# Fitting a minibinder to the helical face of a WXG100 protein

The chemical problem at this site was to cover a long, greasy surface with polar edges. The target, a WXG100 family type VII secretion target from Ectobacillus, presents helices lined with leucine, isoleucine, methionine and aromatic side chains, bordered by amides and charges. Burying such a surface releases water, but the shapes must fit and any buried polar groups need partners.

Target sequence: MARILITPDQLESIARQFRDGINQAQGINSKLQGQIHNLYGEWDGNTKNKFQIQFGEAEKLMKGYTDILQSIETELKNIATKFRQADQG

Starting minibinder, 94 residues: ASKREFKRLLAKWAQAFLAPFGGGNPSLGRSTLKIAVGNNREARDQLRALVDILKAILDAFDDDDDDDEVDEFKDQLDDIKDILDDFDDDDDDD

All structures and binding outcomes described here were computed rather than measured.

In the starting model, the binder's first helix laid Phe6, Leu9, Leu10 and Trp13 around the target's Leu32. Its second helix met the target's Phe18, and its third ran from the target's Ile68 to Phe51. Each round applied one or more changes to the running best.

## 1. G38R

The G38R variant was built from the starting design and was predicted to be the stronger binder. It became the running best.

Position 38, in the binder's second helix, made no lasting target contact as glycine or arginine. Farther away, the binder's Phe6 traded the target's Leu32 for Trp43, and its Leu9 shifted from the target's Ile28 and Lys31 to Ile36. Arginine favors a helix more than glycine does, so it may have steadied the binder, but the contacts did not explain the gain.

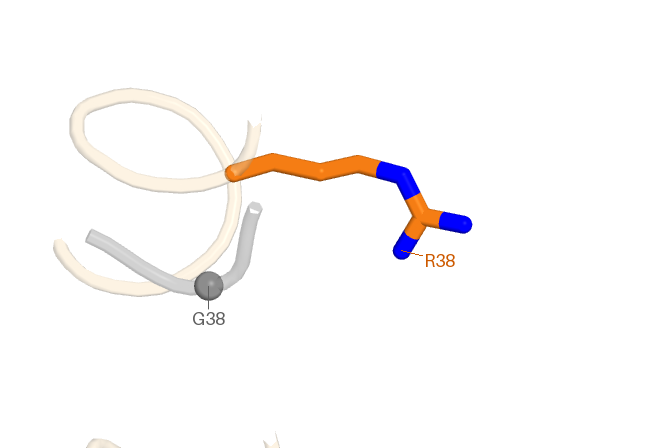
G38R, with no target residue near enough to draw; close-ups show the old side chain in gray, the new one in orange and target residues in blue. In every panel, a dashed line is a polar contact in that particular model; the text goes by what most predictions agree on, which may be fewer bonds.

## 2. E5R/F17I/F21Y/I57K

Predicted affinity for E5R/F17I/F21Y/I57K was severely compromised, and the running best stayed.

The variant could not be placed reliably on the target. Previously, the binder's Glu5 had touched the target's Leu39, Phe17 its Ala25, Met62 and Tyr65, Phe21 its Phe18, and Ile57 its Phe51 and Gln54. Putting a charged lysine beside the target's Phe51 was plausibly costly, although no single change could be blamed.

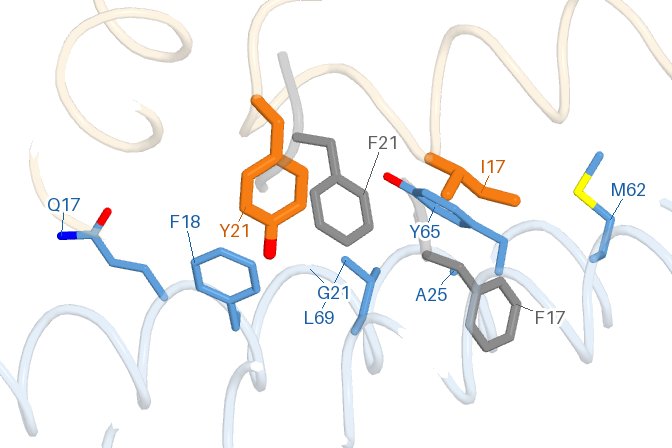
F17I and F21Y with the target's Gln17, Phe18, Ala25, Met62 and Tyr65.

## 3. A19L/F21N/K34R/Q46T

As a result of A19L/F21N/K34R/Q46T, predicted affinity increased, and all four changes were carried forward.

In the binder's third helix, Gln46 had rested on the target's Ile68, whereas the shorter Thr46 lay against Tyr65. The binder's loop residue Phe21 had covered the target's Phe18, but Asn21 only grazed Gln17, suggesting that this ring was dispensable. Binder positions 19 and 34 had no persistent contacts before or after. Elsewhere, the binder's Ser2 gained a hydrogen bond to the target's Glu42. The credit belonged to the set as a whole.

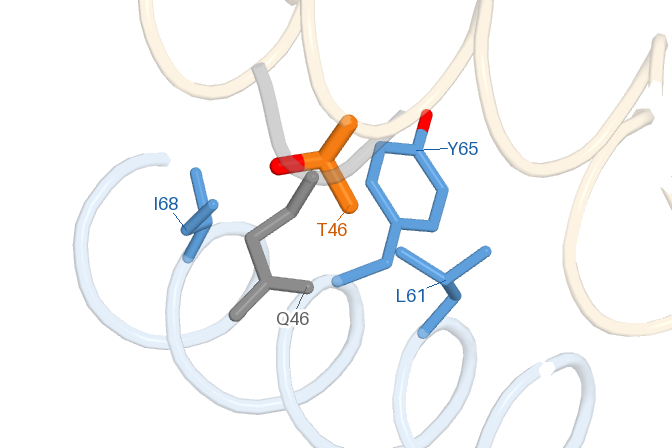
Q46T with the target's Leu61, Tyr65 and Ile68.

## 4. E5R/W13Y/E42R/F61L

The set E5R/W13Y/E42R/F61L fell far below the running best in predicted binding and was dropped.

Replacing the binder's Trp13 with tyrosine kept contact with the target's Ala25, Ile28 and Met62 but gave up Asn29, Leu32 and Phe55. The other changes preserved or extended their contacts: the binder's Arg5 settled against the target's Gln35, Arg42 stayed on Ile68, and the new leucine added Leu39 to Trp43 and Phe51. The smaller ring at position 13 was therefore a likely contributor, though it was not isolated here.

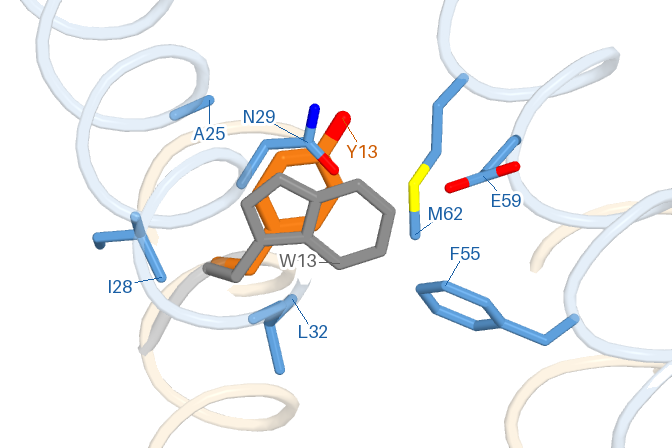
W13Y with the target's Ala25, Ile28, Asn29, Leu32, Phe55 and Met62.

## 5. S2P/F17A/A60L/D94Q

Built from the running best, the S2P/F17A/A60L/D94Q variant was predicted to be much the stronger binder and took its place.

Near the end of the binder's third helix, Ala60 had only brushed the target's Gln54. Leu60 reached Lys50 and Phe51, where a lysine's hydrocarbon stem and an aromatic ring offer suitable nonpolar surface. In the first helix, Ala17 kept the target's Met62 but released Ala25, while the binder's Trp13 regained a hydrogen bond to the Ala25 backbone that it had made at the start.

The binder's Pro2 met the target's Asn38 in place of serine's bond to Glu42, and position 94 remained out of contact. Adding bulk in one place and trimming it in another may have seated the helices better, but these effects were not separated.

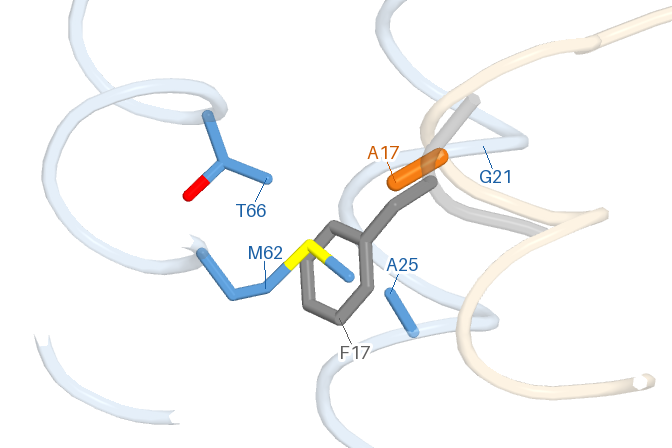
F17A with the target's Gly21, Ala25, Met62 and Thr66.

## 6. A16L

For A16L, predicted affinity was compromised, so alanine was retained.

The binder's Ala16, in the first helix, sat against the target's Gln24 and Ala25. Leucine kept both and added Ile28, yet the binder's Trp13 exchanged its hydrogen bond to the Ala25 backbone for one to the target's Asn29. The extra bulk probably nudged the neighboring tryptophan out of its preferred seat.

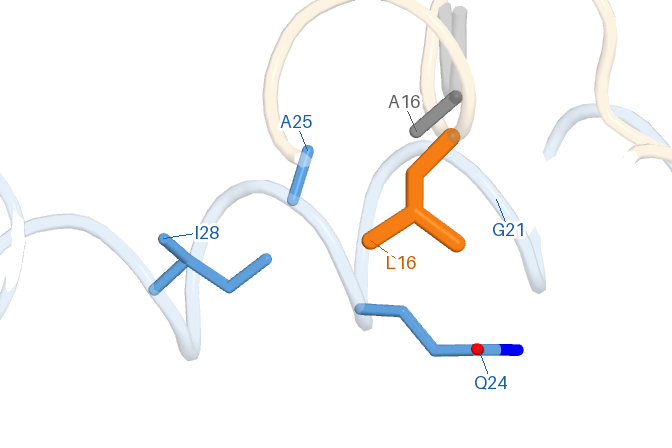
A16L with the target's Gly21, Gln24, Ala25 and Ile28.

## 7. A14S/I35L/L47V/I57Y

With A14S/I35L/L47V/I57Y, predicted affinity decreased sharply, and the set was discarded.

No dependable model of the complex emerged. The changes spanned all three binder helices: Ala14 had skimmed the target's Met62, Ile35 had met Ile14 and Phe18, Leu47 had met Tyr65, and Ile57 had met Phe51, Gln54 and Phe55. Even swaps between aliphatic residues alter branching and can spoil a close fit, but this round could not locate the damage.

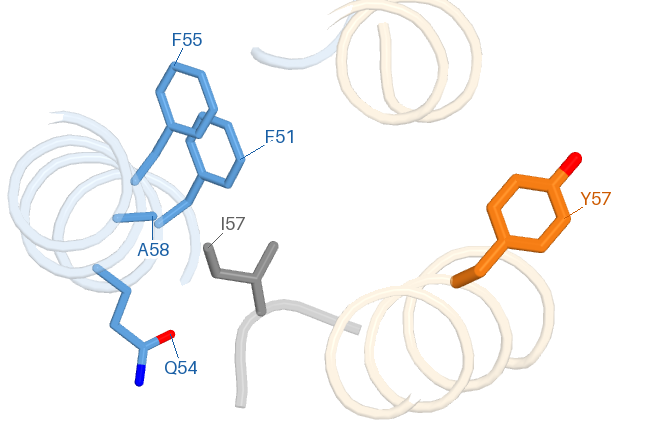
I57Y, laid onto the earlier design's pose, with the target's Phe51, Gln54, Phe55 and Ala58.

## 8. I57Y

On its own, I57Y greatly underperformed the running best in the prediction, and isoleucine stayed.

The binder's Tyr57 touched the same target residues as isoleucine: Phe51, Gln54 and Phe55. The losses appeared in the binder's first helix, where Trp13 left the target's Phe55, Pro2 left Asn38 and Lys3 left Glu42. A rigid, hydroxyl-tipped ring may have fitted this patch poorly and disturbed the adjacent helix. This change alone could have accounted for much of the decline in round 7.

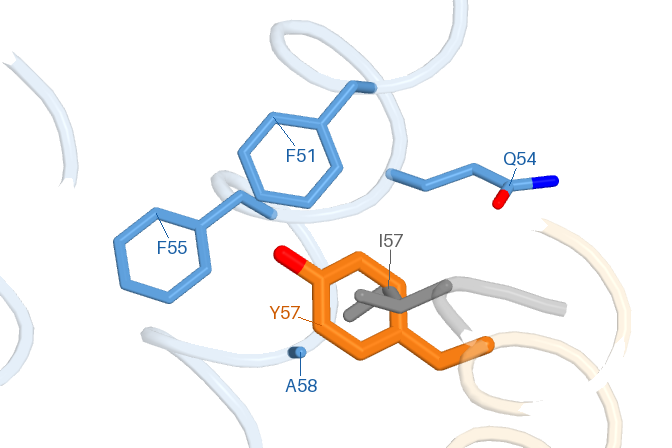
I57Y with the target's Phe51, Gln54, Phe55 and Ala58.

## 9. L10W

The L10W variant, made from the running best, was modelled as the weaker binder and was set aside.

In the binder's first helix, Leu10 rested on the target's Leu32. Tryptophan kept that contact and extended to Phe55 and Ala58, with no losses elsewhere, so the contacts did not explain the result. Crowding was one possibility, since the binder's Trp13 already covered the same target residues.

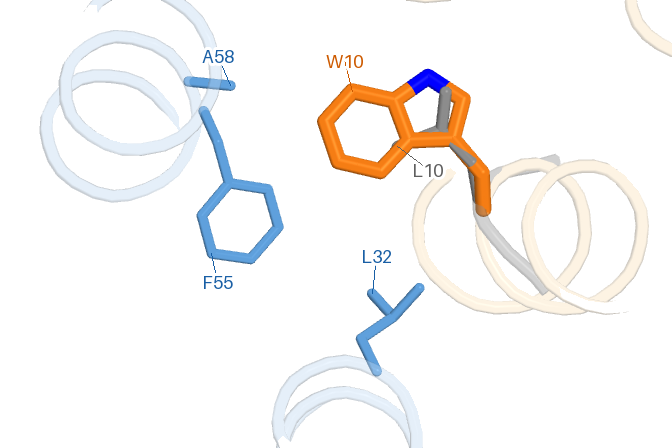
L10W with the target's Leu32, Phe55 and Ala58.

## 10. L10V

Computed affinity for L10V was heavily compromised, and leucine again remained.

The binder's shorter Val10 scarcely reached the target's Leu32. Along the same helix, Phe6 lost the target's Phe55, Pro2 lost Asn38 and Lys3 lost Glu42. Valine probably left a gap, and its branching near the backbone also suits helices less well. Together with round 9, this suggested a space matched to leucine's size and shape.

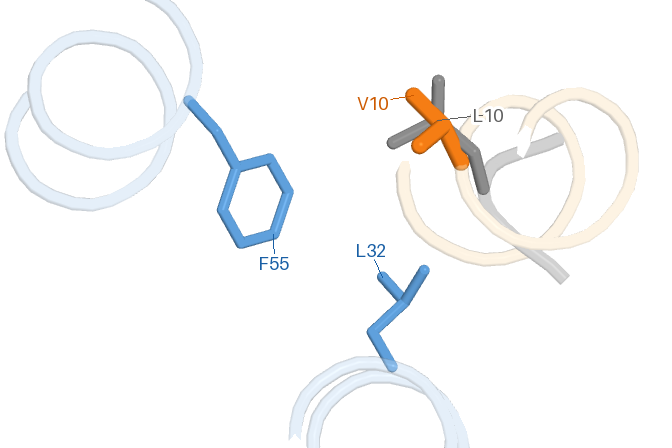
L10V with the target's Leu32 and Phe55.

## 11. L9K/A14V/E42D/A43Y

Following L9K/A14V/E42D/A43Y, expected affinity dropped steeply, leaving the running best unchanged.

The variant had no trustworthy bound position. The binder's Leu9 had lain among the target's Ile28, Lys31, Leu32 and Gln35, so lysine would have brought positive charge to a largely nonpolar spot beside another lysine. The binder's Glu42 and Ala43 had both met the target's Ile68, and Ala14 had grazed Met62. Enlarging either alanine might also have caused crowding.

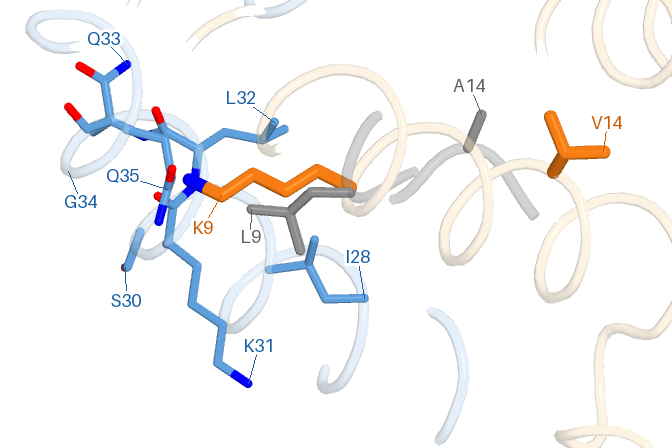
L9K and A14V, laid onto the earlier design's pose, with the target's Ile28, Lys31, Leu32 and Gln35.

## 12. W13F

Against the running best, W13F underperformed in predicted binding and was not kept.

The binder's Trp13 bridged the target's helices, touching Ala25, Ile28, Asn29 and Leu32 on one side and Phe55, Ala58, Glu59 and Met62 on the other. Phenylalanine held the first side but only Met62 on the second. Lacking an indole NH, it also lost the hydrogen bond to the Ala25 backbone. Both reach and hydrogen bonding likely contributed to tryptophan's advantage.

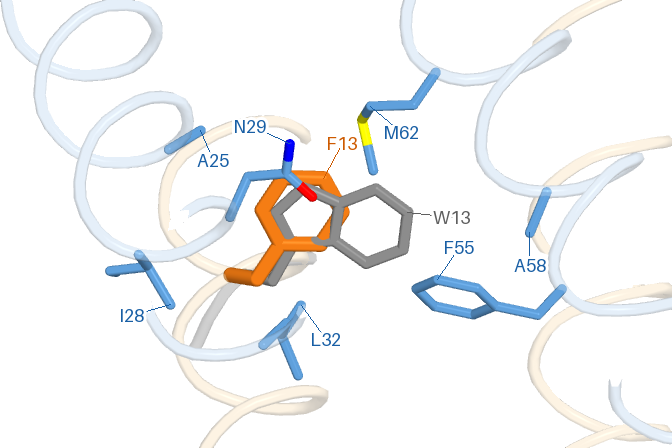
W13F with the target's Ala25, Ile28, Asn29, Leu32, Phe55, Ala58 and Met62.

## 13. W13Y/A16S/N40S/F61L

Derived from the running best, W13Y/A16S/N40S/F61L was predicted to bind more weakly and was dropped.

The binder's Tyr13 made the same reduced contacts as phenylalanine, and its hydroxyl did not replace the backbone hydrogen bond. Its Ser16 stayed on the target's Gln24 and Ala25. In the binder's loops, Ser40 only brushed the target's Ile68, where asparagine had also brushed Ile72, and the new leucine kept Leu39 and Trp43. Losing tryptophan was the simplest explanation, though the other changes may have contributed.

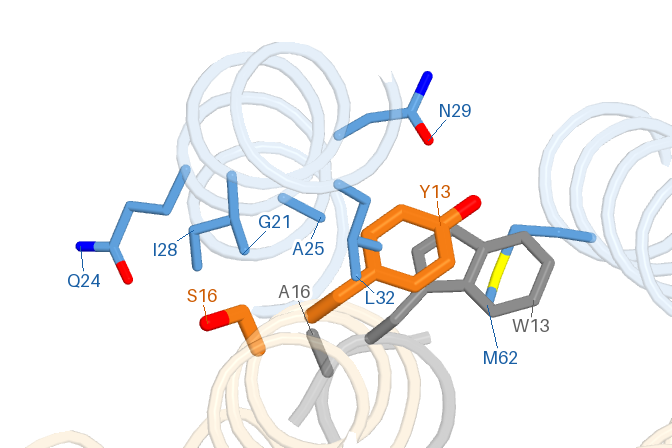
W13Y and A16S with the target's Gln24, Ala25, Ile28, Asn29, Leu32 and Met62.

## 14. K3R/A17F/A36G/L47A

Modelled affinity for K3R/A17F/A36G/L47A was compromised, and none of the changes was carried forward.

Restoring the binder's Phe17 added the target's Ala25 and Tyr65, but the binder's Trp13 lost its backbone hydrogen bond and its Leu18 left the target's Met62. This mirrored round 5, hinting that a ring at position 17 hindered the tryptophan. However, the binder's Arg3 also loosened contact with the target's Glu42 and Trp43, Gly36 barely reached Phe18, and Ala47 offered Tyr65 a smaller side chain.

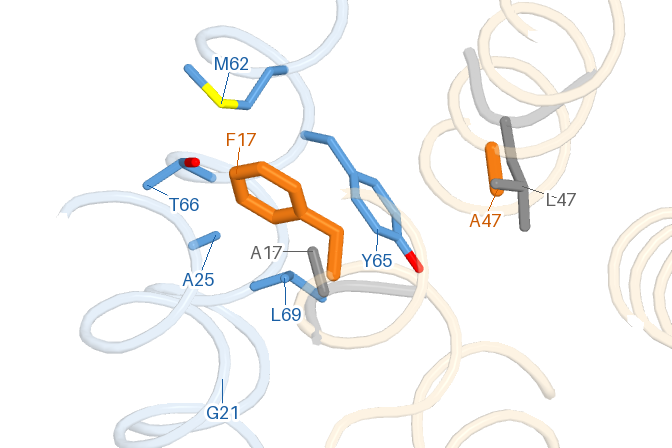
A17F and L47A with the target's Ala25, Met62, Tyr65 and Leu69.

## 15. A16L/A49I/A56G/L60A

As a result of A16L/A49I/A56G/L60A, computed affinity fell a long way, and the running best was retained.

Back as alanine, binder position 60 lost the target's Lys50 and Phe51. The binder's Leu16 remained on the target's Gln24 and Ala25, Ile49 remained on Leu61, and Gly56 grazed Gln54 as alanine had. A16L had already been unfavorable alone. Removing Leu60 and putting flexible glycine into the third helix plausibly deepened the loss.

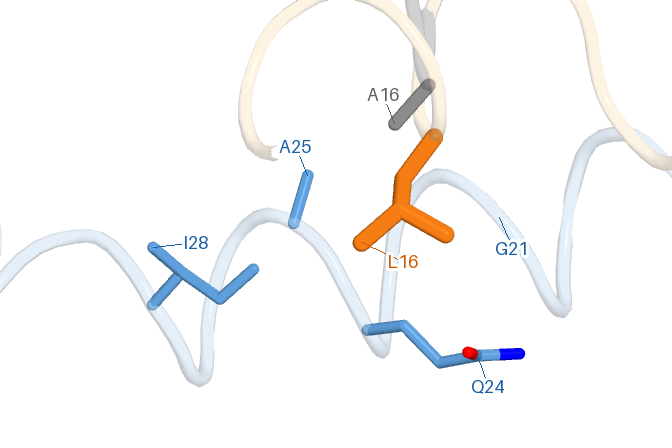
A16L with the target's Gly21, Gln24, Ala25 and Ile28.

## 16. W13N/A17H/T32D/I57H

The set W13N/A17H/T32D/I57H was predicted to trail the running best by a wide margin and was discarded.

No credible bound arrangement was found. Polar side chains had replaced the binder's bridging Trp13, its Ala17 beside the target's Met62, and its Ile57 beside the target's Phe51 and Phe55. The binder's Thr32, which hydrogen-bonded to the target's Gln17 and touched Phe18, had become charged. Burying so many polar groups would probably have been costly, though their separate effects were unknown.

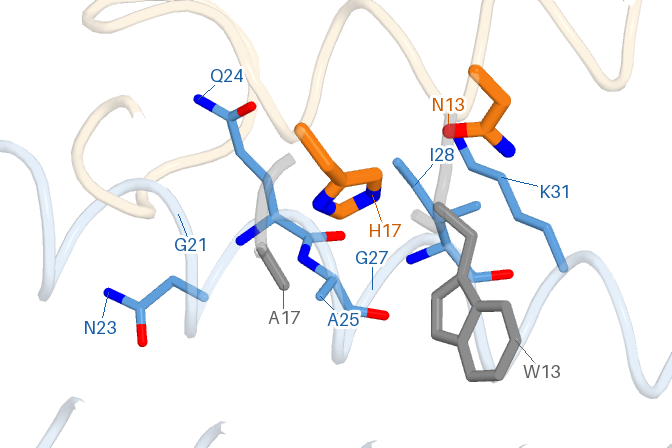
W13N and A17H, laid onto the earlier design's pose, with the target's Gly21, Gln24, Ala25 and Ile28.

## The final design

The overall best was the round 5 design, carrying S2P/F17A/A19L/F21N/K34R/G38R/Q46T/A60L/D94Q. It was predicted to bind far better than the starting design, and its interface was modelled with confidence.

Final sequence: APKREFKRLLAKWAQAALLPNGGGNPSLGRSTLRIAVRNNREARDTLRALVDILKAILDLFDDDDDDDEVDEFKDQLDDIKDILDDFDDDDDDQ

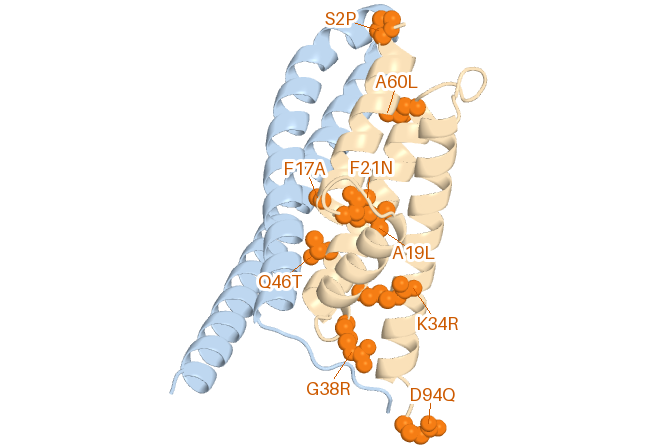
The whole final complex, with the target in pale blue, the binder in pale orange and side chains that differ from the start as orange spheres.

## What this target wants from a binder

The predictions favored a closely fitted, mostly nonpolar interface. Single changes gave the clearest evidence. They favored tryptophan at binder position 13, spanning the target's helices and bonding to its Ala25 backbone, and leucine at 10, against the target's Leu32. They also favored a small alanine at 16, beside the target's Gln24 and Ala25, and isoleucine at 57, against its Phe51 and Phe55. Arginine was preferred to glycine at 38, without a direct contact to explain it.

Grouped changes gave weaker support for the binder's Ala17 near the target's Met62, Leu60 on Lys50 and Phe51, and Leu9 on Ile28 and Leu32. The binder's Phe6, Leu50 and Ile53 also carried the modelled interface but were never varied.

The predictions disfavored smaller rings at binder position 13, valine at 10, extra bulk at 10, 16 or 57, and sets that put polar or charged groups on the greasy face. Touching more of the target was not enough: the favored side chains filled the available space and left their neighbors well seated.